# Mutating a minibinder against a Cytophagia flavin reductase-like protein

Target, a flavin reductase-like domain-containing protein from Cytophagia (possibly a single domain of it): MARRLLKYKNYDIHSITTATPDGRRNANIAMWITQTAMGGKMLCVALDKTDYTLELVKESGILNVNLLAEEQTKLIARLGRKSGRDTDKFKNLACETDERGCPYLTEAVGYVQCQVTGSADSGDHEVVVCEVLKQTVLHPEKKVMTHHFLREKGLVRG

Starting minibinder, 94 residues: SKFKKLLEKIKKEVEEMAKKGEISEKEAKIIKELLKRLAKKGPMKALQKIAEKLSKKARKALLKLLKKGPPSNGIAMLIFIIKKADEEEKKKKS

The two are predicted to dock like this:
């Protein structure tokens, strides 16, 4: 099926997790993350301007990028809602906190610890520029969840 | 809130450290600015730059103070900021 060029791209599925100094925390689902420097030292993370996760990231200045595994498909519905303001999404979720107090998902392939260094307006999203502090592989045997995988399984449209 | 009470407790302990001469009054002022910026949700890099203004001795004294209390997200983030400031100082010496 011939479509707009960007529809041909496959995207890894991530969860962005963050916490504030006063203990608030959230997780979302995000696809638009990319390396922006040699050696994986910088990432850009695009977050919807209405996303509670973006609000908390702007307050905390930190985040983790959790690379999701194919068996974590139930997280799509659970974490994809934008109403985490009134609900603790982490209840009964396999997670821990890093040395900064930032959550990470223990069943993910791994996570990247990030510190925000800047941002840019990008229409309906804000692009958050991050320094990579540490990369941790948790489950190297697991396959990365991708948008094409979800489409092939009938779990998303387009 | 518990976070505001935590920051006030740390602020008072920093003032006592300065009275005892463990840190200078100038360094106590810098630490209080760090706490104020944390409460106002300032960018992490800005907080790190403030921590870099402290002497190595003052950063060690502050770390010792922070590790005495119960853990919390705020304490963890402060410890992280101070350790990043130490790392930056080491880079400038190499």
């Amino acid at each position: 099926m011939a479509r707009r060029l960007l529809k041909y791209k496959n995207y890894d599925i991530h969860s962005i997790t963050t916490a504030t100094p006063d203990g608030r925390r959230n997780a979302n689902i995000a696809m638009w993350i990319t390396q922006t420097a040699m050696g994986g030292k910088m990432l850009c993370v695009a977050l919807d301007k209405t996303d509670y996760t973006l609000e908390l990231v702007k307050e905390s200045g930190i985040l983790n990028v959790n690379l999701l595994a194919e068996e974590q498909t139930k997280l799509i519905a659970r974490l994809g809602r934008k109403s985490g303001r009134d609900t603790d999404k982490f209840k009964n979720l396999a997670c821990e906190t890093d040395e900064r107090g930032c959550p990470y998902l223990t069943e993910a392939v791994g996570y990247v610890q990030c510190q925000v260094t800047g941002s840019a307006d990008s229409g309906d999203h804000e692009v958050v520029v991050c320094e990579v502090l540490k990369q941790t592989v948790l489950h190297p045997e697991k396959k990365v969840m991708t948008h094409h995988f979800l489409r092939e399984k009938g779990l998303v449209r387009g | 809130s518990k976070f505001k009470k935590l920051l006030e407790k740390i602020k008072k302990e920093v003032e006592e450290m300065a009275k005892k001469g463990e840190i200078s009054e100038k360094e106590a002022k810098i630490i209080k600015e760090l706490l104020k910026r944390l409460a106002k949700k300032g960018p992490m890099k800005a907080l790190q730059k403030i921590a870099e203004k402290l002497s190595k001795k003052a950063r060690k004294a502050l770390l010792k103070l922070l590790k005495k209390g119960p853990p919390s997200n705020g304490i963890a983030m402060l410890i992280f900021i101070i350790k990043k400031a130490d790392e930056e100082e080491k880079k400038k010496k190499s």

The target site combines a loop at Pro21 and Asp22, a helical stretch from Lys58 to Ser60, a loop at Glu99 and Arg100, and strand residues including Thr20, Ile62, Gln115, Val116, Glu131 and Leu133. The binder faces it with Phe3, Leu38, the region from Lys41 to Lys45, and its fifth helix, from Asn73 to Lys84.

All structures and changes in binding described here are computed, not measured. Every mutation is in the binder, and each mutant is built on and compared with the baseline, the best design up to that point.

## Met77Trp

Predicted affinity after Met77Trp is reduced. Met77, in the fifth helix, lies against target Thr20, Pro21 and Ile62, whereas the tryptophan mutant cannot be placed reliably on the target. A flexible methionine can follow an uneven surface, and a broad, rigid indole may not fit the same space. The starting design remains the baseline.

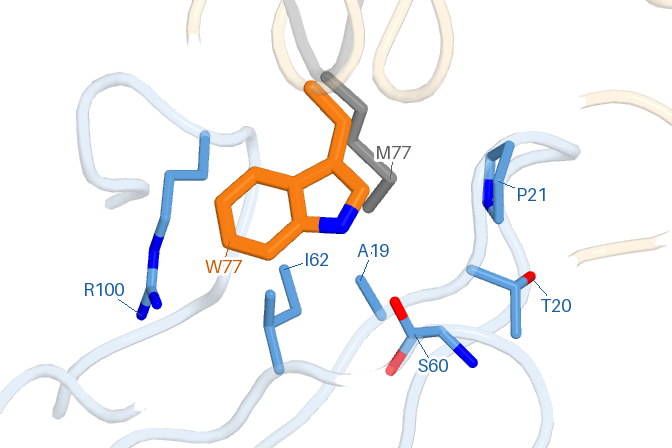
Met77Trp laid onto the baseline's pose near target Thr20, Pro21 and Ile62, with the old side chain gray, the new one orange and target residues blue. Throughout, dashed lines are the polar contacts of just the one model drawn; only those that persist from model to model count as bonds in the text.

## Met44Pro

The Met44Pro mutant is predicted to perform on par with the baseline. Met44, in the third helix, touches target Gly61, Ile62 and Gln115. The shorter proline sits against target Ser60 and Gly61, and binder Met77 loses touch with target Thr20. The gains and losses appear to cancel, and the mutation is not adopted.

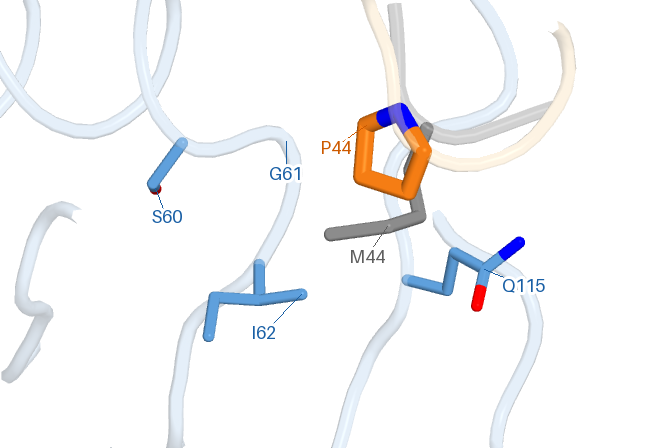
Met44Pro beside target Ser60, Gly61, Ile62 and Gln115.

## Lys41Pro

The Lys41Pro mutant's affinity is estimated to be higher than the baseline's. Lys41, in the loop before the third helix, forms a salt bridge with target Glu59 but also lies near the positively charged target Arg24. Proline gives up the salt bridge while still resting on Glu59, and binder Phe80 gains contact with target Glu99. Relief of the charge repulsion, perhaps with a stiffer loop, seems to outweigh the lost ion pair. This mutant becomes the baseline.

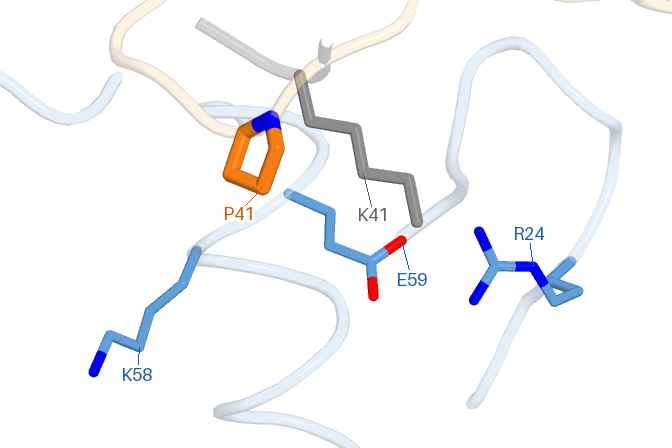
Lys41Pro with target Arg24, Lys58 and Glu59.

## Met77Ala

Met77Ala is one to drop, with far weaker predicted binding. In this baseline Met77 covers target Thr20 and Pro21; with alanine, no dependable binding arrangement emerges. A methyl group probably leaves that surface uncovered. Since tryptophan also does worse, the position seems to need both reach and a particular shape.

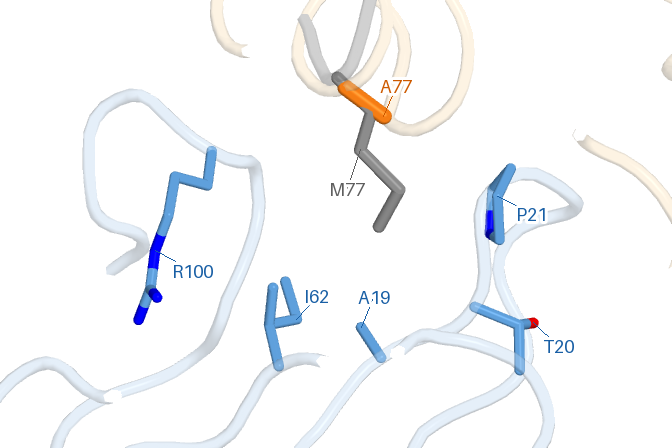
Met77Ala near target Thr20, Pro21, Ile62 and Arg100.

## Leu38Trp + Asn73Leu + Met77Tyr

Following Leu38Trp + Asn73Leu + Met77Tyr, the modelled complex is far less stable, and the binder's position is uncertain. All three original residues touch target Pro21, and Asn73 also hydrogen-bonds to the backbone of target Thr20. Leucine's side chain cannot make that bond, and the two aromatic rings may crowd the target loop. The loss cannot be assigned to any one mutation, and none is kept.

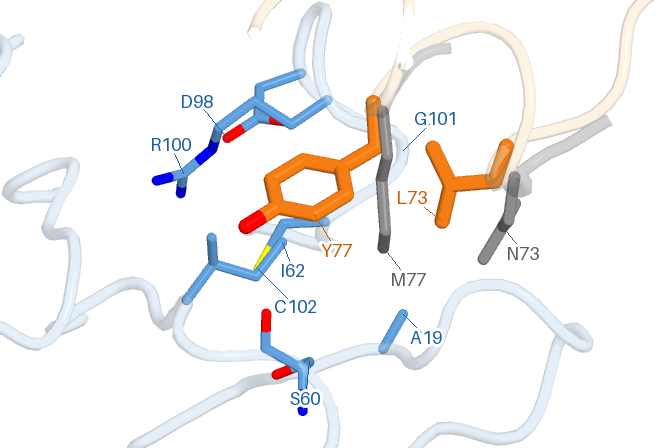
Asn73Leu and Met77Tyr laid onto the baseline's pose near target Ala19, Ile62, Arg100 and Gly101.

## Pro41Leu + Met44Leu + Phe80Leu

Pro41Leu + Met44Leu + Phe80Leu is, in the model, a much weaker binder, with no well-defined placement. In the baseline, Pro41 rests on target Glu59, Met44 on target Ile62, and Phe80 on target Glu99, Arg100 and Leu133. The leucines keep these positions nonpolar but remove a backbone restraint, a flexible chain and a flat ring. Shape may therefore matter beyond hydrophobicity, though the three effects cannot be separated. The baseline stands.

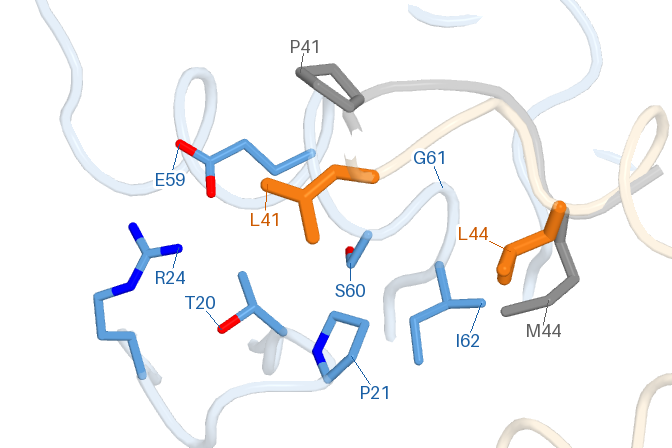
Pro41Leu and Met44Leu laid onto the baseline's pose near target Glu59, Ser60, Gly61 and Ile62.

## Phe3Met

Computed affinity after Phe3Met is reduced. Both residues reach from the first helix to target Pro21 and Asp22, so the contact partners do not explain the difference. Aromatic rings often stack well against proline, and methionine may be a poorer substitute for that flat face. Phe3 stays.

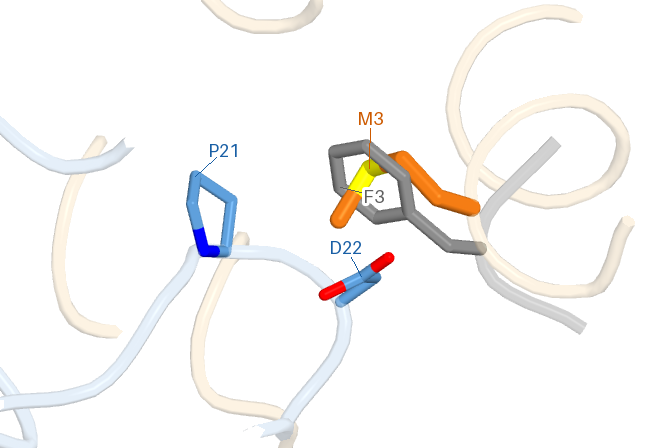
Phe3Met against target Pro21 and Asp22.

## Leu38Phe + Asn73Gln + Phe80Asn

The Leu38Phe + Asn73Gln + Phe80Asn mutant is predicted to perform far worse than the baseline and has no trustworthy docked structure. Phenylalanine adds bulk where Leu38 meets target Pro21. Glutamine keeps the amide of Asn73, but its extra length may misalign the bond to the target Thr20 backbone. Asparagine replaces the ring lying on target Arg100 and Leu133 with a small polar group. Any of these could contribute, and all are discarded.

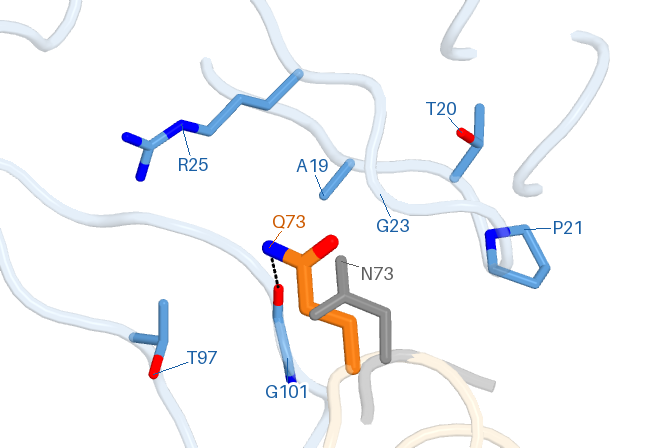
Asn73Gln among target Thr20, Pro21, Gly23 and Gly101.

## Met44Pro with Pro41 in place

On this baseline, Met44Pro raises the estimated affinity. Met44 now touches only target Ile62, while proline meets both Gly61 and Ile62. Binder Gly42 gains a backbone-to-backbone hydrogen bond with target Glu59, and binder Met77 shifts from target Thr20 and Pro21 to Ile62.

The same mutation is neutral in the starting design, so its value depends on the residue at binder position 41. The two prolines may together shape the loop to suit the target. This mutant becomes the baseline.

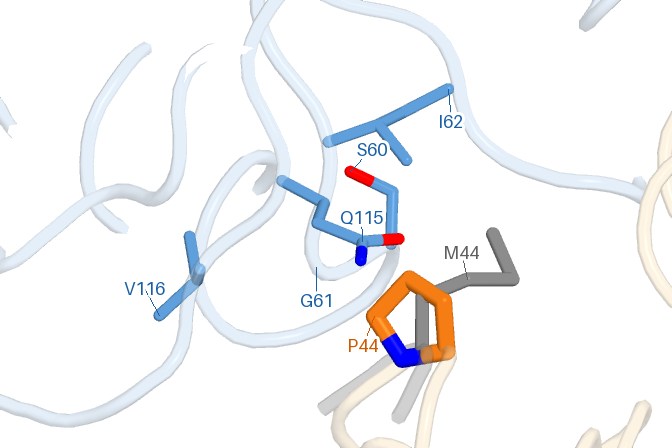
Met44Pro near target Gly61, Ile62, Gln115 and Val116.

## Ala76Phe

Ala76Phe is set aside, as it is expected to bind worse. Ala76, in the fifth helix, touches target Arg100. Phenylalanine keeps that contact and extends to target Gly101, but the bond between binder Gly42 and target Glu59 disappears. The larger side chain may nudge the binder out of position, costing more than the added contact returns.

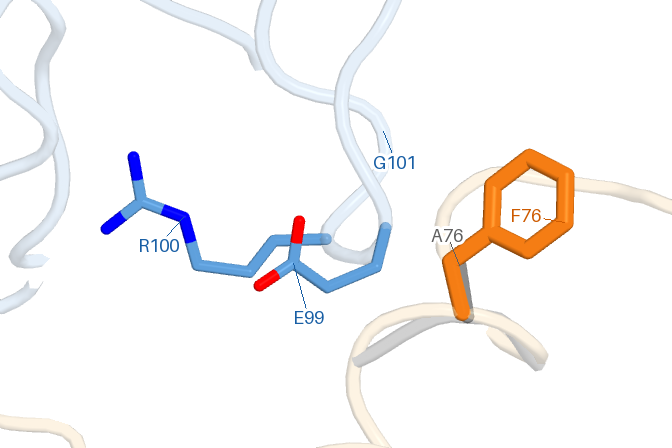
Ala76Phe beside target Glu99, Arg100 and Gly101.

## Pro44Leu

Following Pro44Leu, the predicted complex is much less stable. Leucine retains contact with target Ile62 but not Gly61, and binder Gly42 loses its bond to target Glu59. Binder Asn73 gains a hydrogen bond to the backbone of target Gly101 and binder Met77 returns to target Pro21, yet these do not compensate. Proline's backbone restraint probably matters here, so Pro44 stays.

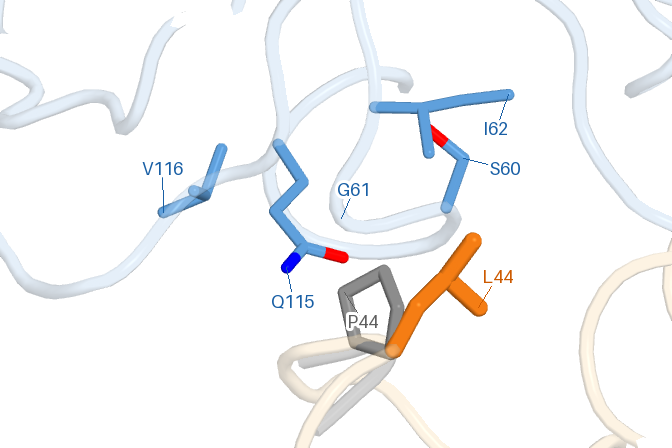
Pro44Leu near target Ser60, Gly61 and Ile62.

## Pro44Trp

Modelled with the target, Pro44Trp appears to be a weaker binder. Tryptophan keeps proline's contacts with target Gly61 and Ile62, reaches target Arg100 and hydrogen-bonds to the backbone of target Ser60. Binder Pro41 and Pro43 also gain contacts, but binder Leu38 comes away from target Pro21.

The penalty is smaller than with leucine, so bulk alone is not the explanation. The new contacts may partly offset the loss of proline's rigidity. The baseline is unchanged.

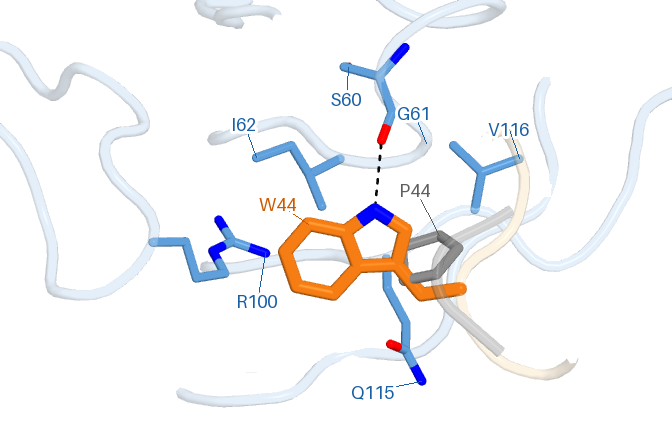
Pro44Trp among target Ser60, Gly61, Ile62 and Arg100.

## Met17Leu + Pro43Leu + Lys84Arg

Predicted affinity after Met17Leu + Pro43Leu + Lys84Arg is improved. Position 17, in the first helix, has no consistent target contact before or after. Loop residue Pro43 only grazes target Val116, whereas leucine settles against it. Lys84 has no stable partner in this baseline, and arginine just brushes target Gln115, Glu131 and Leu133.

The nonpolar contact with Val116 is a plausible source of the gain, but no mutant isolates it. Binder Gly42 loses its bond to target Glu59, so that bond is evidently dispensable. All three mutations enter the baseline.

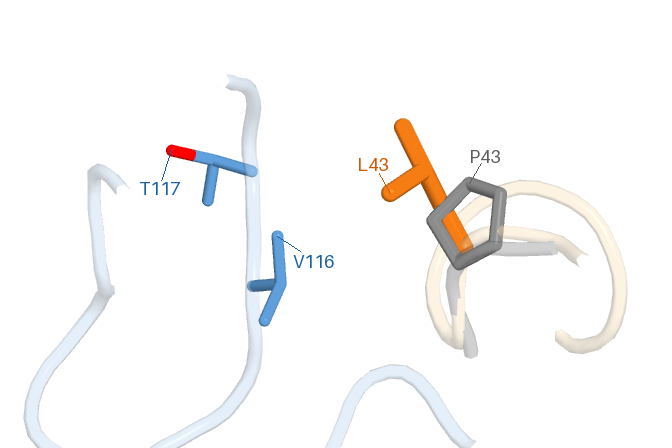
Pro43Leu next to target Val116 and Thr117.

## Lys40Pro + Leu43Pro + Arg84Gln

The Lys40Pro + Leu43Pro + Arg84Gln mutant performs far worse in the prediction, and its binding mode is unresolved. It replaces the lysine that skims target Glu59, the leucine on target Val116 and the arginine near target Glu131. Two positive charges go, and prolines now occupy binder positions 40, 41, 43 and 44, possibly overconstraining the loop. Earlier baselines tolerate Pro43, so that reversal alone seems an unlikely explanation. None of the three is kept.

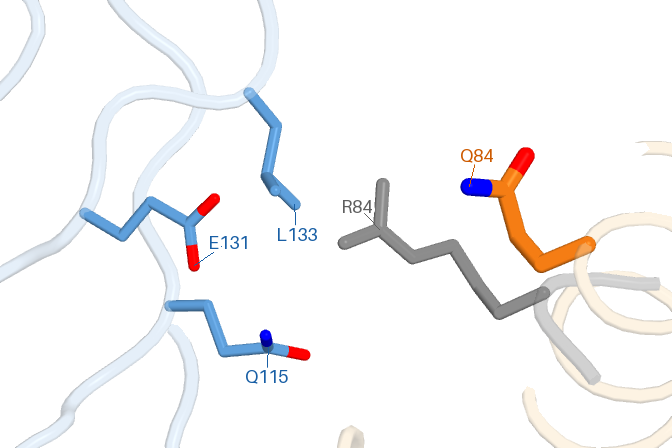
Arg84Gln near target Gln115, Glu131 and Leu133.

## Gly69Gln

The Gly69Gln mutant's affinity is estimated to be close to the baseline's. This position lies in a loop before the fifth helix, and neither residue makes lasting contact with the target, which fits the neutral result. Gly69 is retained.

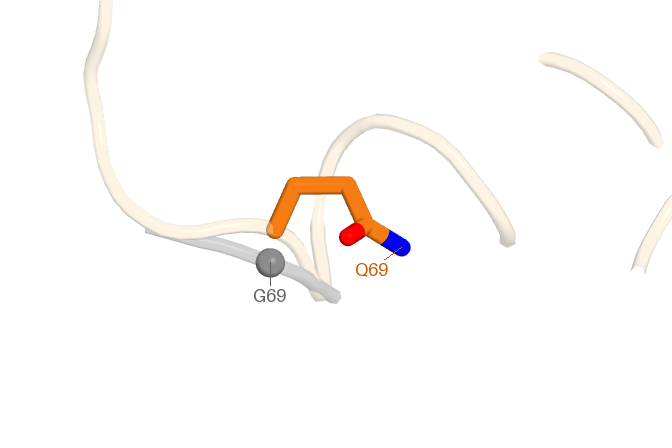
Gly69Gln, with no target residue close enough to be drawn.

## The resulting design

The best design carries Met17Leu + Lys41Pro + Pro43Leu + Met44Pro + Lys84Arg. It is predicted to bind far better than the starting design, and its interface is modelled with confidence.

Final sequence: SKFKKLLEKIKKEVEELAKKGEISEKEAKIIKELLKRLAKPGLPKALQKIAEKLSKKARKALLKLLKKGPPSNGIAMLIFIIKRADEEEKKKKS

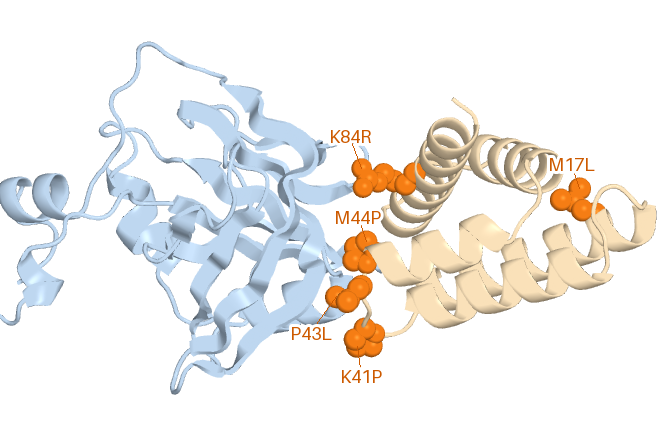
The final complex, with the target pale blue, the binder pale orange and side chains that differ from the start as orange spheres.

## What this target wants from a binder

The predictions favor close, shape-matched packing around target Pro21, with an aromatic ring at binder position 3 and Leu38 alongside. Binder Asn73 and Gly74 supply hydrogen bonds to the backbone of target Thr20 and Pro21. Further along the fifth helix, the models prefer a small residue at 76 against target Arg100 and a flexible methionine at 77 against target Ile62, while Phe80 covers target Arg100 and Leu133. Keeping Leu38, Asn73 and Phe80 is prudent, although they are changed only in combinations.

Opposite target Glu59 and Gly61, the predictions favor prolines at binder positions 41 and 44, the second helping once the first is present. Leu43 against target Val116 and Arg84 near target Glu131 are supported only as part of a group with Leu17.

The models argue against lysine at binder position 41 near target Arg24, a bulky ring at 76, alanine or tryptophan at 77, and leucine or tryptophan at 44. Added contacts alone are a poor guide on this surface, since larger side chains can reach more of the target and still lower the predicted affinity.